Target, desulfoferrodoxin: MTKAVEFYKCSLCGNVVEKIINGGGELVCCGQAMNLLKANSSDGAGEKHVPAVEVNGNVVSVKVGSVEHPMTEEHHIAFVVLVTEKTVQRVDLPHTGKPEAVFTLADDDKAVAAYEYCNLHGLWVAEI

Starting antibody Fv, each chain numbered sequentially: VH: EVQLLESGPELVRLGASVKVSCKASGYDIYVYTTYWVKQSHGKSLEWIGYILGAANKDSYNQKFKGKATLTVDKSSSTAFMHLNSLTSEDSAVYYCARLLLDSDVEEVEDYWGQGTSVTVSS VL: DIVMTQAAPSVPVTPGESVSISCRSSKSLLDDEGNTTLYWFLQRPGQSPQLLIYRASNRFSGVPDRFSGSGSGTAFTLRISKVEAEDVGVYYCMQSQQGRLTFGGGTKLDVK

Predicted complex (target, then binder):
């Protein structure tokens, strides 16, 4: 069974959280319900946002995207998440580096999906 | 080298359907947005819609909702446009294109297929 | 949707002369980043469209410098200096706000 990941954002302060265990309650921030982020739903250029994933043995390389995304304080990829059959792994990116992350799989594990979060264009996912 | 090769001319009857293909070479069409554009004989260009397979994302000009359906086949690197319930108004040349025009990109892209002529006859 | 209007369906020109082609939009084409989402295409006889000018005033790669674009807001101009025989065709303006494309009606350059 593939684990689903859920990210929520506060539209007022910009807090982004991951709901790890669904207890059924409503997430509230700044006096209002947090918004569930729908991957691949914004008007941003998909070519620059859909994660480009390469798997070589146990090494998973993720670039954002097939056309390189800008990395500035004003417009950047904040983090990349790799979902595997056994794990959820996150790499936080500085806004001054390349929009890339490298992950290592345990033996007999398999990469399932990669997510990225752009500070202007939201959550994006590529299934592997 | 990036190229888009469309399927050949189609002669189809009123009320029938047609499927136009757009095969990408030099890149994986699944990870790029493909636009479809209609041009009736002697008339202007008209956007039909776009599809981005990797994002499971499409968008249509309202005029073509219910008329056109866009799909992408990753394994063959081919985009498809299906037109249903054909009328004489559907007779046109249909283009597929890879256009990277987003305002937040520094280098735009402009690749077009050669066009597919569809003729609807009685 | 934004309507793009090219008032002149054709413009006659003699090789070596300069010509201007006008385009108007029903709404401002300025986006939130300050860029103008206006593009010019040429379609030569029997060919697919090809991009000439992006974001109102930038020449696309390989386009001769005799082509230039200007304008802002809702009014735009494509200028071709020293027209050559190869410039024959139909010129279209297009807008791309929010990924939704609309084209002008086209202006045929009628080279005498």
């Amino acid at each position: 069974m593939t684990k689903a990941v859920e990210f929520y954002k506060c539209s007022l302060c910009g807090n982004v959280v991951e709901k790890i265990i669904n207890g059924g309650g409503e997430l509230v921030c700044c006096g209002q319900a947090m918004n569930l982020l729908k991957a691949n739903s914004s008007d941003g250029a998909g070519e620059k946002h859909v994660p480009a994933v390469e798997v070589n043995g146990n090494v998973v390389s993720v670039k954002v995207g097939s056309v390189e995304h800008p990395m500035t304080e004003e417009h950047h990829i904040a983090f990349v998440v790799l979902v595997t059959e056994k794990t959820v792994q996150r790499v936080d990116l500085p806004h001054t580096g390349k929009p890339e992350a490298v992950f290592t799989l345990a033996d007999d594990d398999k990469a399932v999906a990669a997510y990225e979060y752009c500070n202007l264009h939201g959550l994006w996912v590529a299934e592997i | 080298e990036v190229q888009l090769l469309e399927s050949g001319p189609e002669l189809v009857r009123l009320g029938a359907s047609v499927k136009v293909s757009c095969k990408a070479s030099g890149y994986d069409i699944y990870v790029y947005t493909t636009y479809w554009v209609k041009q009736s004989h002697g008339k202007s260009l008209e956007w039909i819609g776009y599809i981005l397979g990797a994002a499971n994302k499409d968008s249509y000009n309202q005029k073509f909702k219910g008329k056109a359906t866009l799909t992408v086949d990753k394994s063959s690197s081919t985009a498809f446009m299906h037109l249903n319930s054909l009328t004489s108004e559907d007779s046109a040349v249909y283009y597929c294109a890879r256009l990277l025009l987003d305002s937040d990109v520094e280098e735009v892209e402009d690749y077009w297929g050669q066009g597919t002529s569809v003729t609807v006859s009685s | 949707d934004i309507v793009m209007t090219q008032a002149a369906p054709s413009v006659p020109v003699t090789p070596g002369e300069s010509v201007s082609i006008s385009c108007r939009s029903s709404k401002s084409l300025l986006d939130d980043e300050g860029n103008t989402t206006l593009y010019w295409f040429l379609q030569r006889p029997g060919q697919s469209p090809q991009l000439l000018i992006y974001r109102a005033s930038n020449r696309f790669s390989g386009v001769p410098d005799r082509f230039s674009g200007s304008g802002s807001g809702t009014a735009f101009t494509l200028r071709i200096s020293k027209v050559e025989a190869e410039d024959v065709g139909v010129y279209y303006c297009m807008q791309s706000q929010q990924g939704r494309l609309t084209f002008g009606g086209g202006t045929k350059l009628d080279v005498k």

All structures here were modelled, so every effect on binding is a prediction, not a measurement.

## Candidate 1

Heavy-chain Val31Arg and Leu52Phe replaced residues that touched target Ser66 and Gly46, respectively. The pair was predicted to help binding and was kept. Arg31 hydrogen-bonded to target Ser66 and the Val50 and Pro51 backbone, and rested against Ala52, while Phe52 covered target Gly46, Glu47 and Val50. Arginine's reach, the ring's broader surface or both could explain the gain.

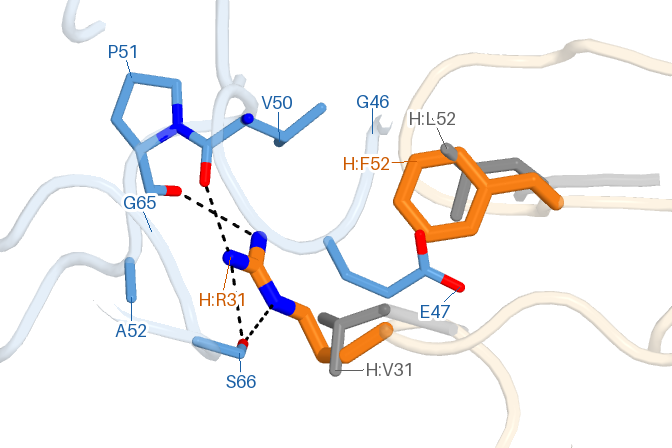
Heavy-chain Val31Arg and Leu52Phe (old side chains gray, new orange) with target Gly46, Val50, Pro51 and Ser66 (blue). Each close-up shows one of several predicted models, with close polar atoms joined by dashes; the text counts only contacts that most of the models share.

## Candidate 2

Heavy-chain Asp104Glu came with light-chain Gly99Arg. Asp104 had a salt bridge to target Lys48 and a hydrogen bond to His75; Gly99 had no stable contact. With both introduced, the modelled complex was about as tight, and neither was kept. Glu104 retained both bonds and added packing against target Pro70 and His75, while Arg99 only grazed the target.

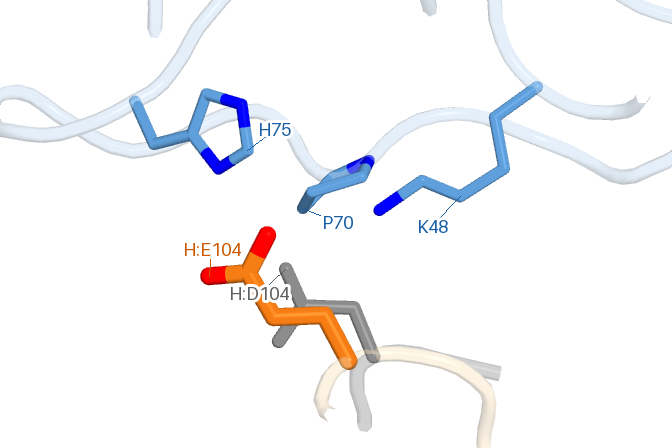
Heavy-chain Asp104Glu with target Lys48, Pro70 and His75.

## Candidate 3

Heavy-chain Tyr32Trp, Thr33Ser and Asp104Glu were combined. On the target, the tyrosine had touched Glu47 and Ser66, the threonine Glu47, and the aspartate Lys48 and His75. Put simply, the binder was predicted to stick more tightly, and all three were carried forward. Trp32 lay against target Glu47 and Val67, Ser33 preserved the hydrogen bonds to Glu47, and Glu104 behaved as in candidate 2. No single replacement could be credited.

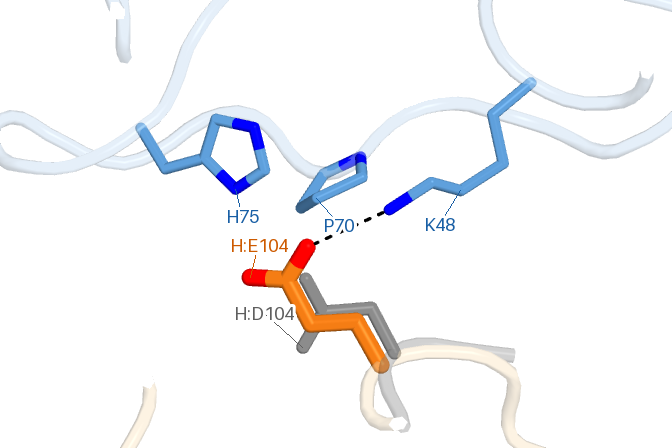
Heavy-chain Asp104Glu beside target Lys48, Pro70 and His75.

## Candidate 4

Heavy-chain Phe52Trp, Ala54Leu and Leu100Glu came next. Phe52 had covered target Gly46, Glu47 and Val50, Ala54 had brushed Val50 and Val125, and Leu100 had touched Glu47. In summary, this was a large predicted setback, and it was dropped. No reliable binding arrangement emerged. Extra bulk may have crowded the site, or Glu100 may have repelled target Glu47.

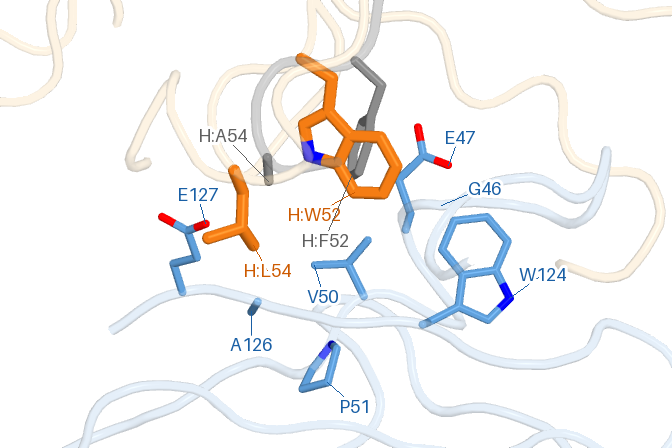
Heavy-chain Phe52Trp and Ala54Leu with target Gly46, Glu47, Val50 and Trp124.

## Candidate 5

Heavy-chain Trp32Tyr and Phe52Leu reverted two residues lying against target Glu47, and heavy-chain Asp102Gln replaced a salt-bridge partner of target Lys48. The set seemed not to matter for predicted binding and was not kept. Tyr32 matched tryptophan's contacts, Leu52 reached only target Gly46, and Gln102 met target Ala45. The salt bridges to Lys48 disappeared, but new hydrogen bonds to target Asn40 and Ala45 may have compensated.

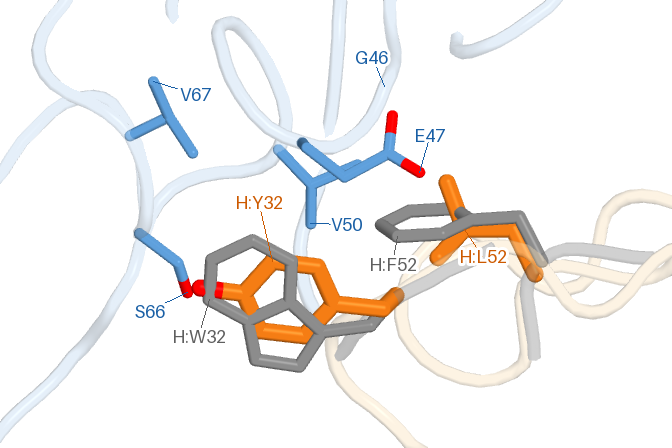
Heavy-chain Trp32Tyr and Phe52Leu with target Gly46, Glu47, Val50 and Val67.

## Candidate 6

Heavy-chain Leu100Phe and Glu104Leu changed a leucine touching target Glu47 and a glutamate engaging target Lys48, Pro70 and His75. When they were introduced, computed affinity hardly moved, so the best design so far stood. Phe100 spread over target Glu47, Lys48 and Val67, while Leu104 made no lasting contact. Added packing perhaps offset the lost polar bonds.

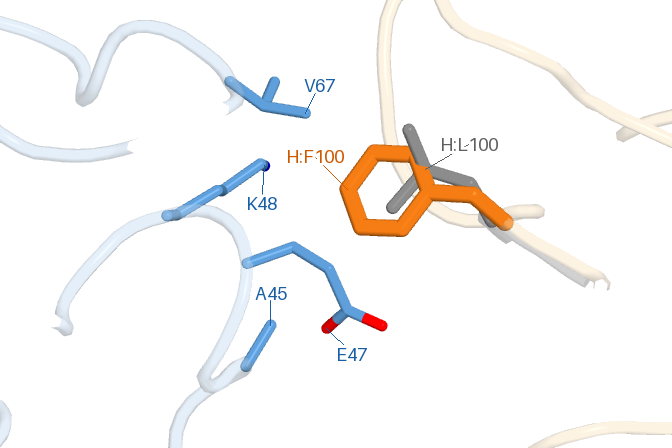
Heavy-chain Leu100Phe with target Glu47, Lys48 and Val67.

## Candidate 7

Heavy-chain Asp102Asn and Glu104Tyr replaced both acids that paired with target Lys48. In plain terms, the binder was expected to hold less tightly, and the pair was dropped. Asn102 touched target Ala45; Tyr104 hydrogen-bonded to that residue's backbone and lay against target Lys48, Pro70, His75 and His121. Lost charge pairing may have contributed, but could not be the whole explanation, since candidate 5 tolerated losing both salt bridges.

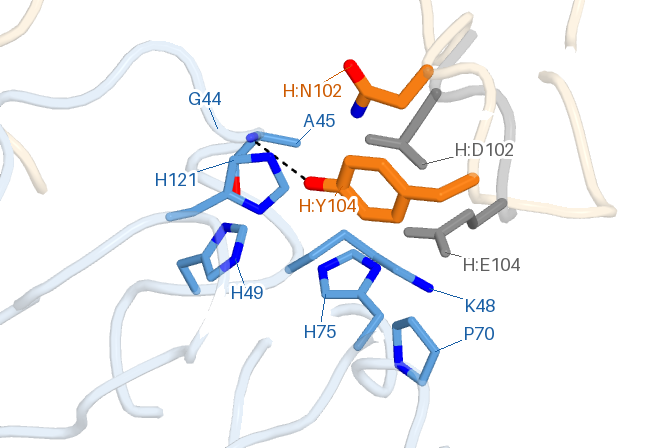
Heavy-chain Asp102Asn and Glu104Tyr with target Ala45, Lys48, Pro70 and His75.

## Candidate 8

This candidate carried heavy-chain Arg31Asp, Phe52Leu and Glu104Asp. On the target, the arginine had bonded to Val50, Pro51 and Ser66, the phenylalanine had covered Gly46, Glu47 and Val50, and the glutamate had paired with Lys48. The predicted result was a major setback, and nothing was kept. Asp31 merely skimmed target Glu47, Leu52 touched only Gly46, and Asp104 retained the salt bridge. Because Leu52 and Asp104 had been tolerated before, the likeliest cause was trading arginine's hydrogen bonds for an acid near Glu47.

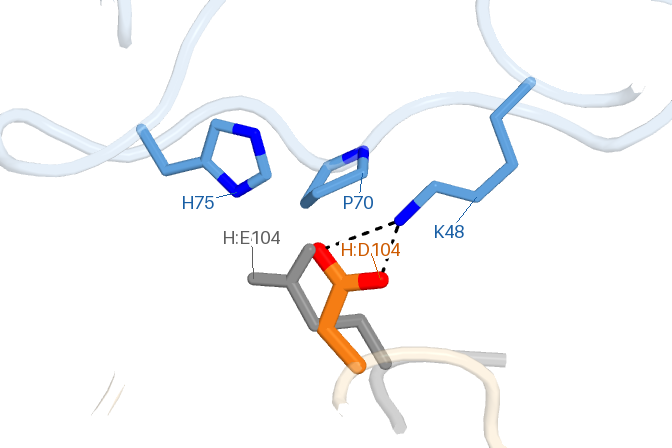
Heavy-chain Glu104Asp with target Lys48, Pro70 and His75.

## Candidate 9

Heavy-chain Ala55Gly and Leu100Phe altered residues resting on target Asn40 and Glu47, respectively. They appeared to make little difference to modelled binding and were set aside. Gly55 made a backbone hydrogen bond to Asn40, and Phe100 contacted target Glu47 and Val67, suggesting that leucine already supplied enough packing there.

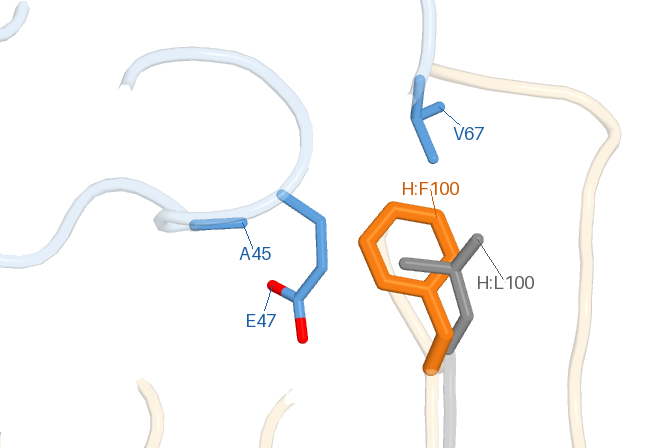
Heavy-chain Leu100Phe with target Ala45, Glu47 and Val67.

## Candidate 10

Heavy-chain Trp32Asn and Phe52Gln replaced rings that together covered target Gly46, Glu47, Val50 and Val67. With these in place, the complex was predicted to be far weaker, and both were discarded. The binder could not be placed with confidence. Smaller polar side chains probably could not supply the packing surface around Glu47.

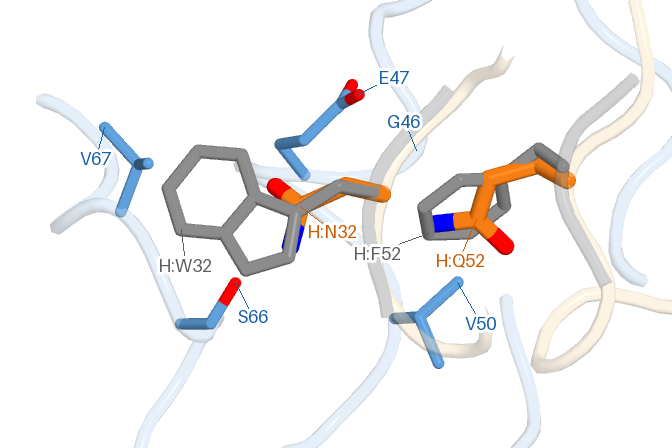
Heavy-chain Trp32Asn and Phe52Gln with target Gly46, Glu47, Val50 and Val67.

## Candidate 11

Heavy-chain Ser33Asn and Asp102Tyr changed a hydrogen-bond partner of target Glu47 and a salt-bridge partner of target Lys48. Put simply, the binder was predicted to stick much as before, and neither was adopted. Asn33 maintained the bonds to Glu47, while Tyr102 added its own and leaned on target Ala45, Glu47 and Lys48. This may have balanced the loss of its salt bridge and of heavy-chain Glu104's bond to target His75.

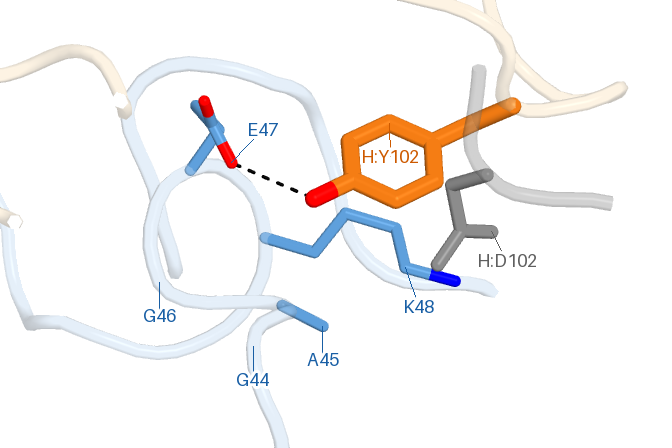
Heavy-chain Asp102Tyr with target Ala45, Glu47 and Lys48.

## Candidate 12

Heavy-chain Trp32Lys and Glu104Val replaced the ring against target Glu47 and Val67 and the acid beside target Lys48, Pro70 and His75. The computed verdict was a severe setback, and the pair was dropped. No dependable structure emerged. Since leucine had been tolerated at heavy-chain position 104, losing the ring was the likelier cause, although branched valine might also have distorted its loop.

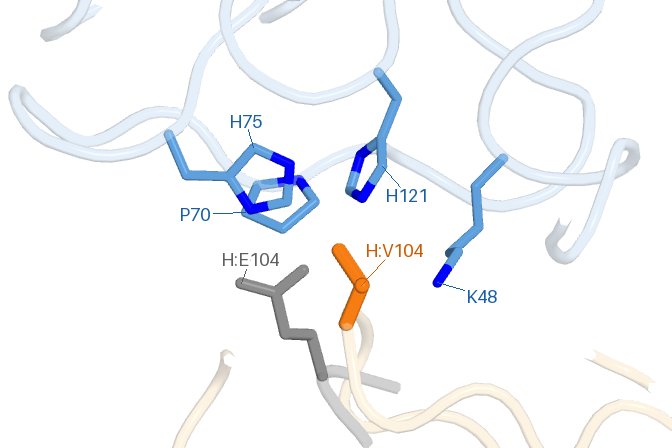
Heavy-chain Glu104Val with target Lys48, Pro70 and His75.

## Candidate 13

Light-chain Glu33Phe and Thr37Val were paired. Glu33 had only brushed target His75, Leu120 and His121, and Thr37 had no consistent contact. The pair was predicted to help binding and joined the best design so far. Phe33 settled against target His75 and Leu120, and heavy-chain Val105 gained contact with target Lys48, while Val37 stayed unengaged. A ring plausibly suited this partly nonpolar patch better than an acid, though Val37 may have helped indirectly.

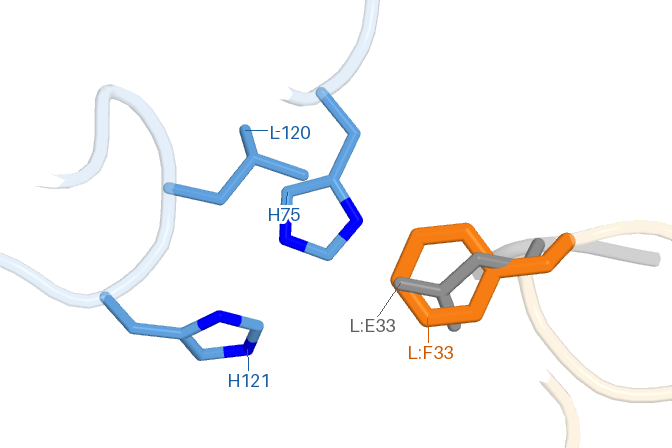
Light-chain Glu33Phe with target His75, Leu120 and His121.

## Candidate 14

Heavy-chain Ala54Met accompanied light-chain Phe33Leu. Ala54 had grazed target Asn40 and Val50, and Phe33 had covered target His75 and Leu120. When both were introduced, the modelled complex was much weaker, so neither was kept. Met54 pressed on target Val50, Leu33 reached only His75, and heavy-chain Arg31 lost its hold on target Val50, Pro51 and Ala52. Methionine may have displaced the arginine, compounding the reduced light-chain packing.

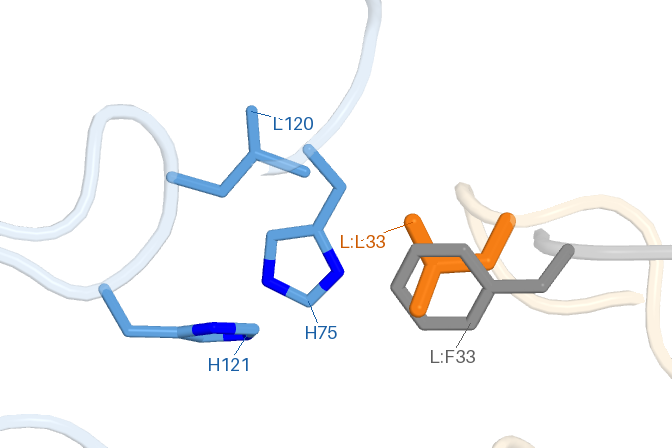
Light-chain Phe33Leu with target His75, Leu120 and His121.

## Candidate 15

Heavy-chain Arg31Lys and light-chain Phe33Lys replaced the arginine bonded to target Val50, Pro51 and Ser66 and the ring on target His75 and Leu120. In short, the binder was expected to stick far less tightly, and both were rejected. Lys31 shifted to target Val53 and Glu54, with a backbone bond to Ser66, while Lys33 found no steady partner. Lysine probably reproduced neither arginine's spread of hydrogen bonds nor the ring's packing.

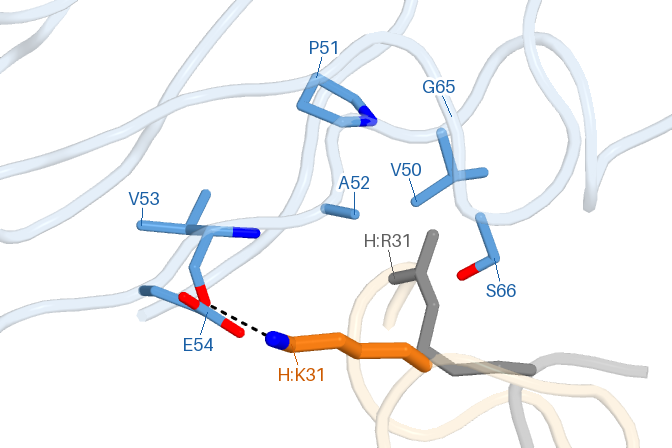
Heavy-chain Arg31Lys with target Val50, Pro51, Val53, Glu54 and Ser66.

## Final design and target preferences

The best design overall was candidate 13: VH: EVQLLESGPELVRLGASVKVSCKASGYDIYRWSTYWVKQSHGKSLEWIGYIFGAANKDSYNQKFKGKATLTVDKSSSTAFMHLNSLTSEDSAVYYCARLLLDSEVEEVEDYWGQGTSVTVSS VL: DIVMTQAAPSVPVTPGESVSISCRSSKSLLDDFGNTVLYWFLQRPGQSPQLLIYRASNRFSGVPDRFSGSGSGTAFTLRISKVEAEDVGVYYCMQSQQGRLTFGGGTKLDVK

It carried heavy-chain Val31Arg, Tyr32Trp, Thr33Ser, Leu52Phe and Asp104Glu, plus light-chain Glu33Phe and Thr37Val. Its predicted binding was far better than the starting design's, with a confidently modelled interface.

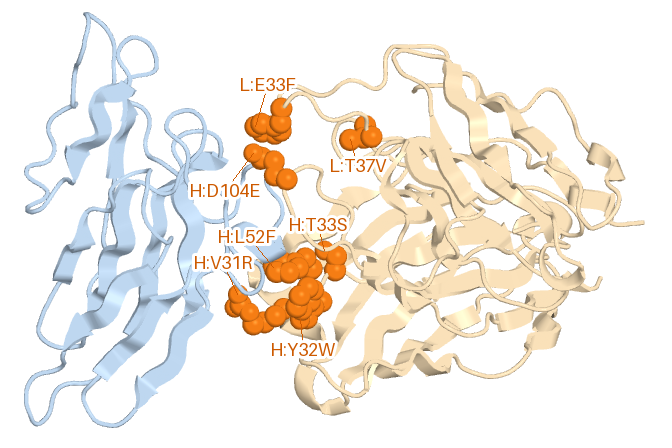
The final complex, with the target pale blue, the binder pale orange and side chains changed from the start as orange spheres.

On the heavy chain, the predictions favored arginine at 31 to bond with the target's Val50 and Pro51 backbone. Around target Glu47, they favored an aromatic ring at heavy-chain 32, a small hydrogen-bonding residue at 33, and leucine or phenylalanine at 52 and 100. Near target Lys48, they favored keeping an acid at heavy-chain 102 or 104. On the light chain, phenylalanine at 33 suited target His75 and Leu120.

Although replacements were never tested alone, the predictions argued against giving up that phenylalanine or heavy-chain Arg31. They also disfavored heavy-chain combinations that put nonaromatic polar residues at 32 or 52, added bulk at 54, placed an acid at 100, or removed both acids facing Lys48.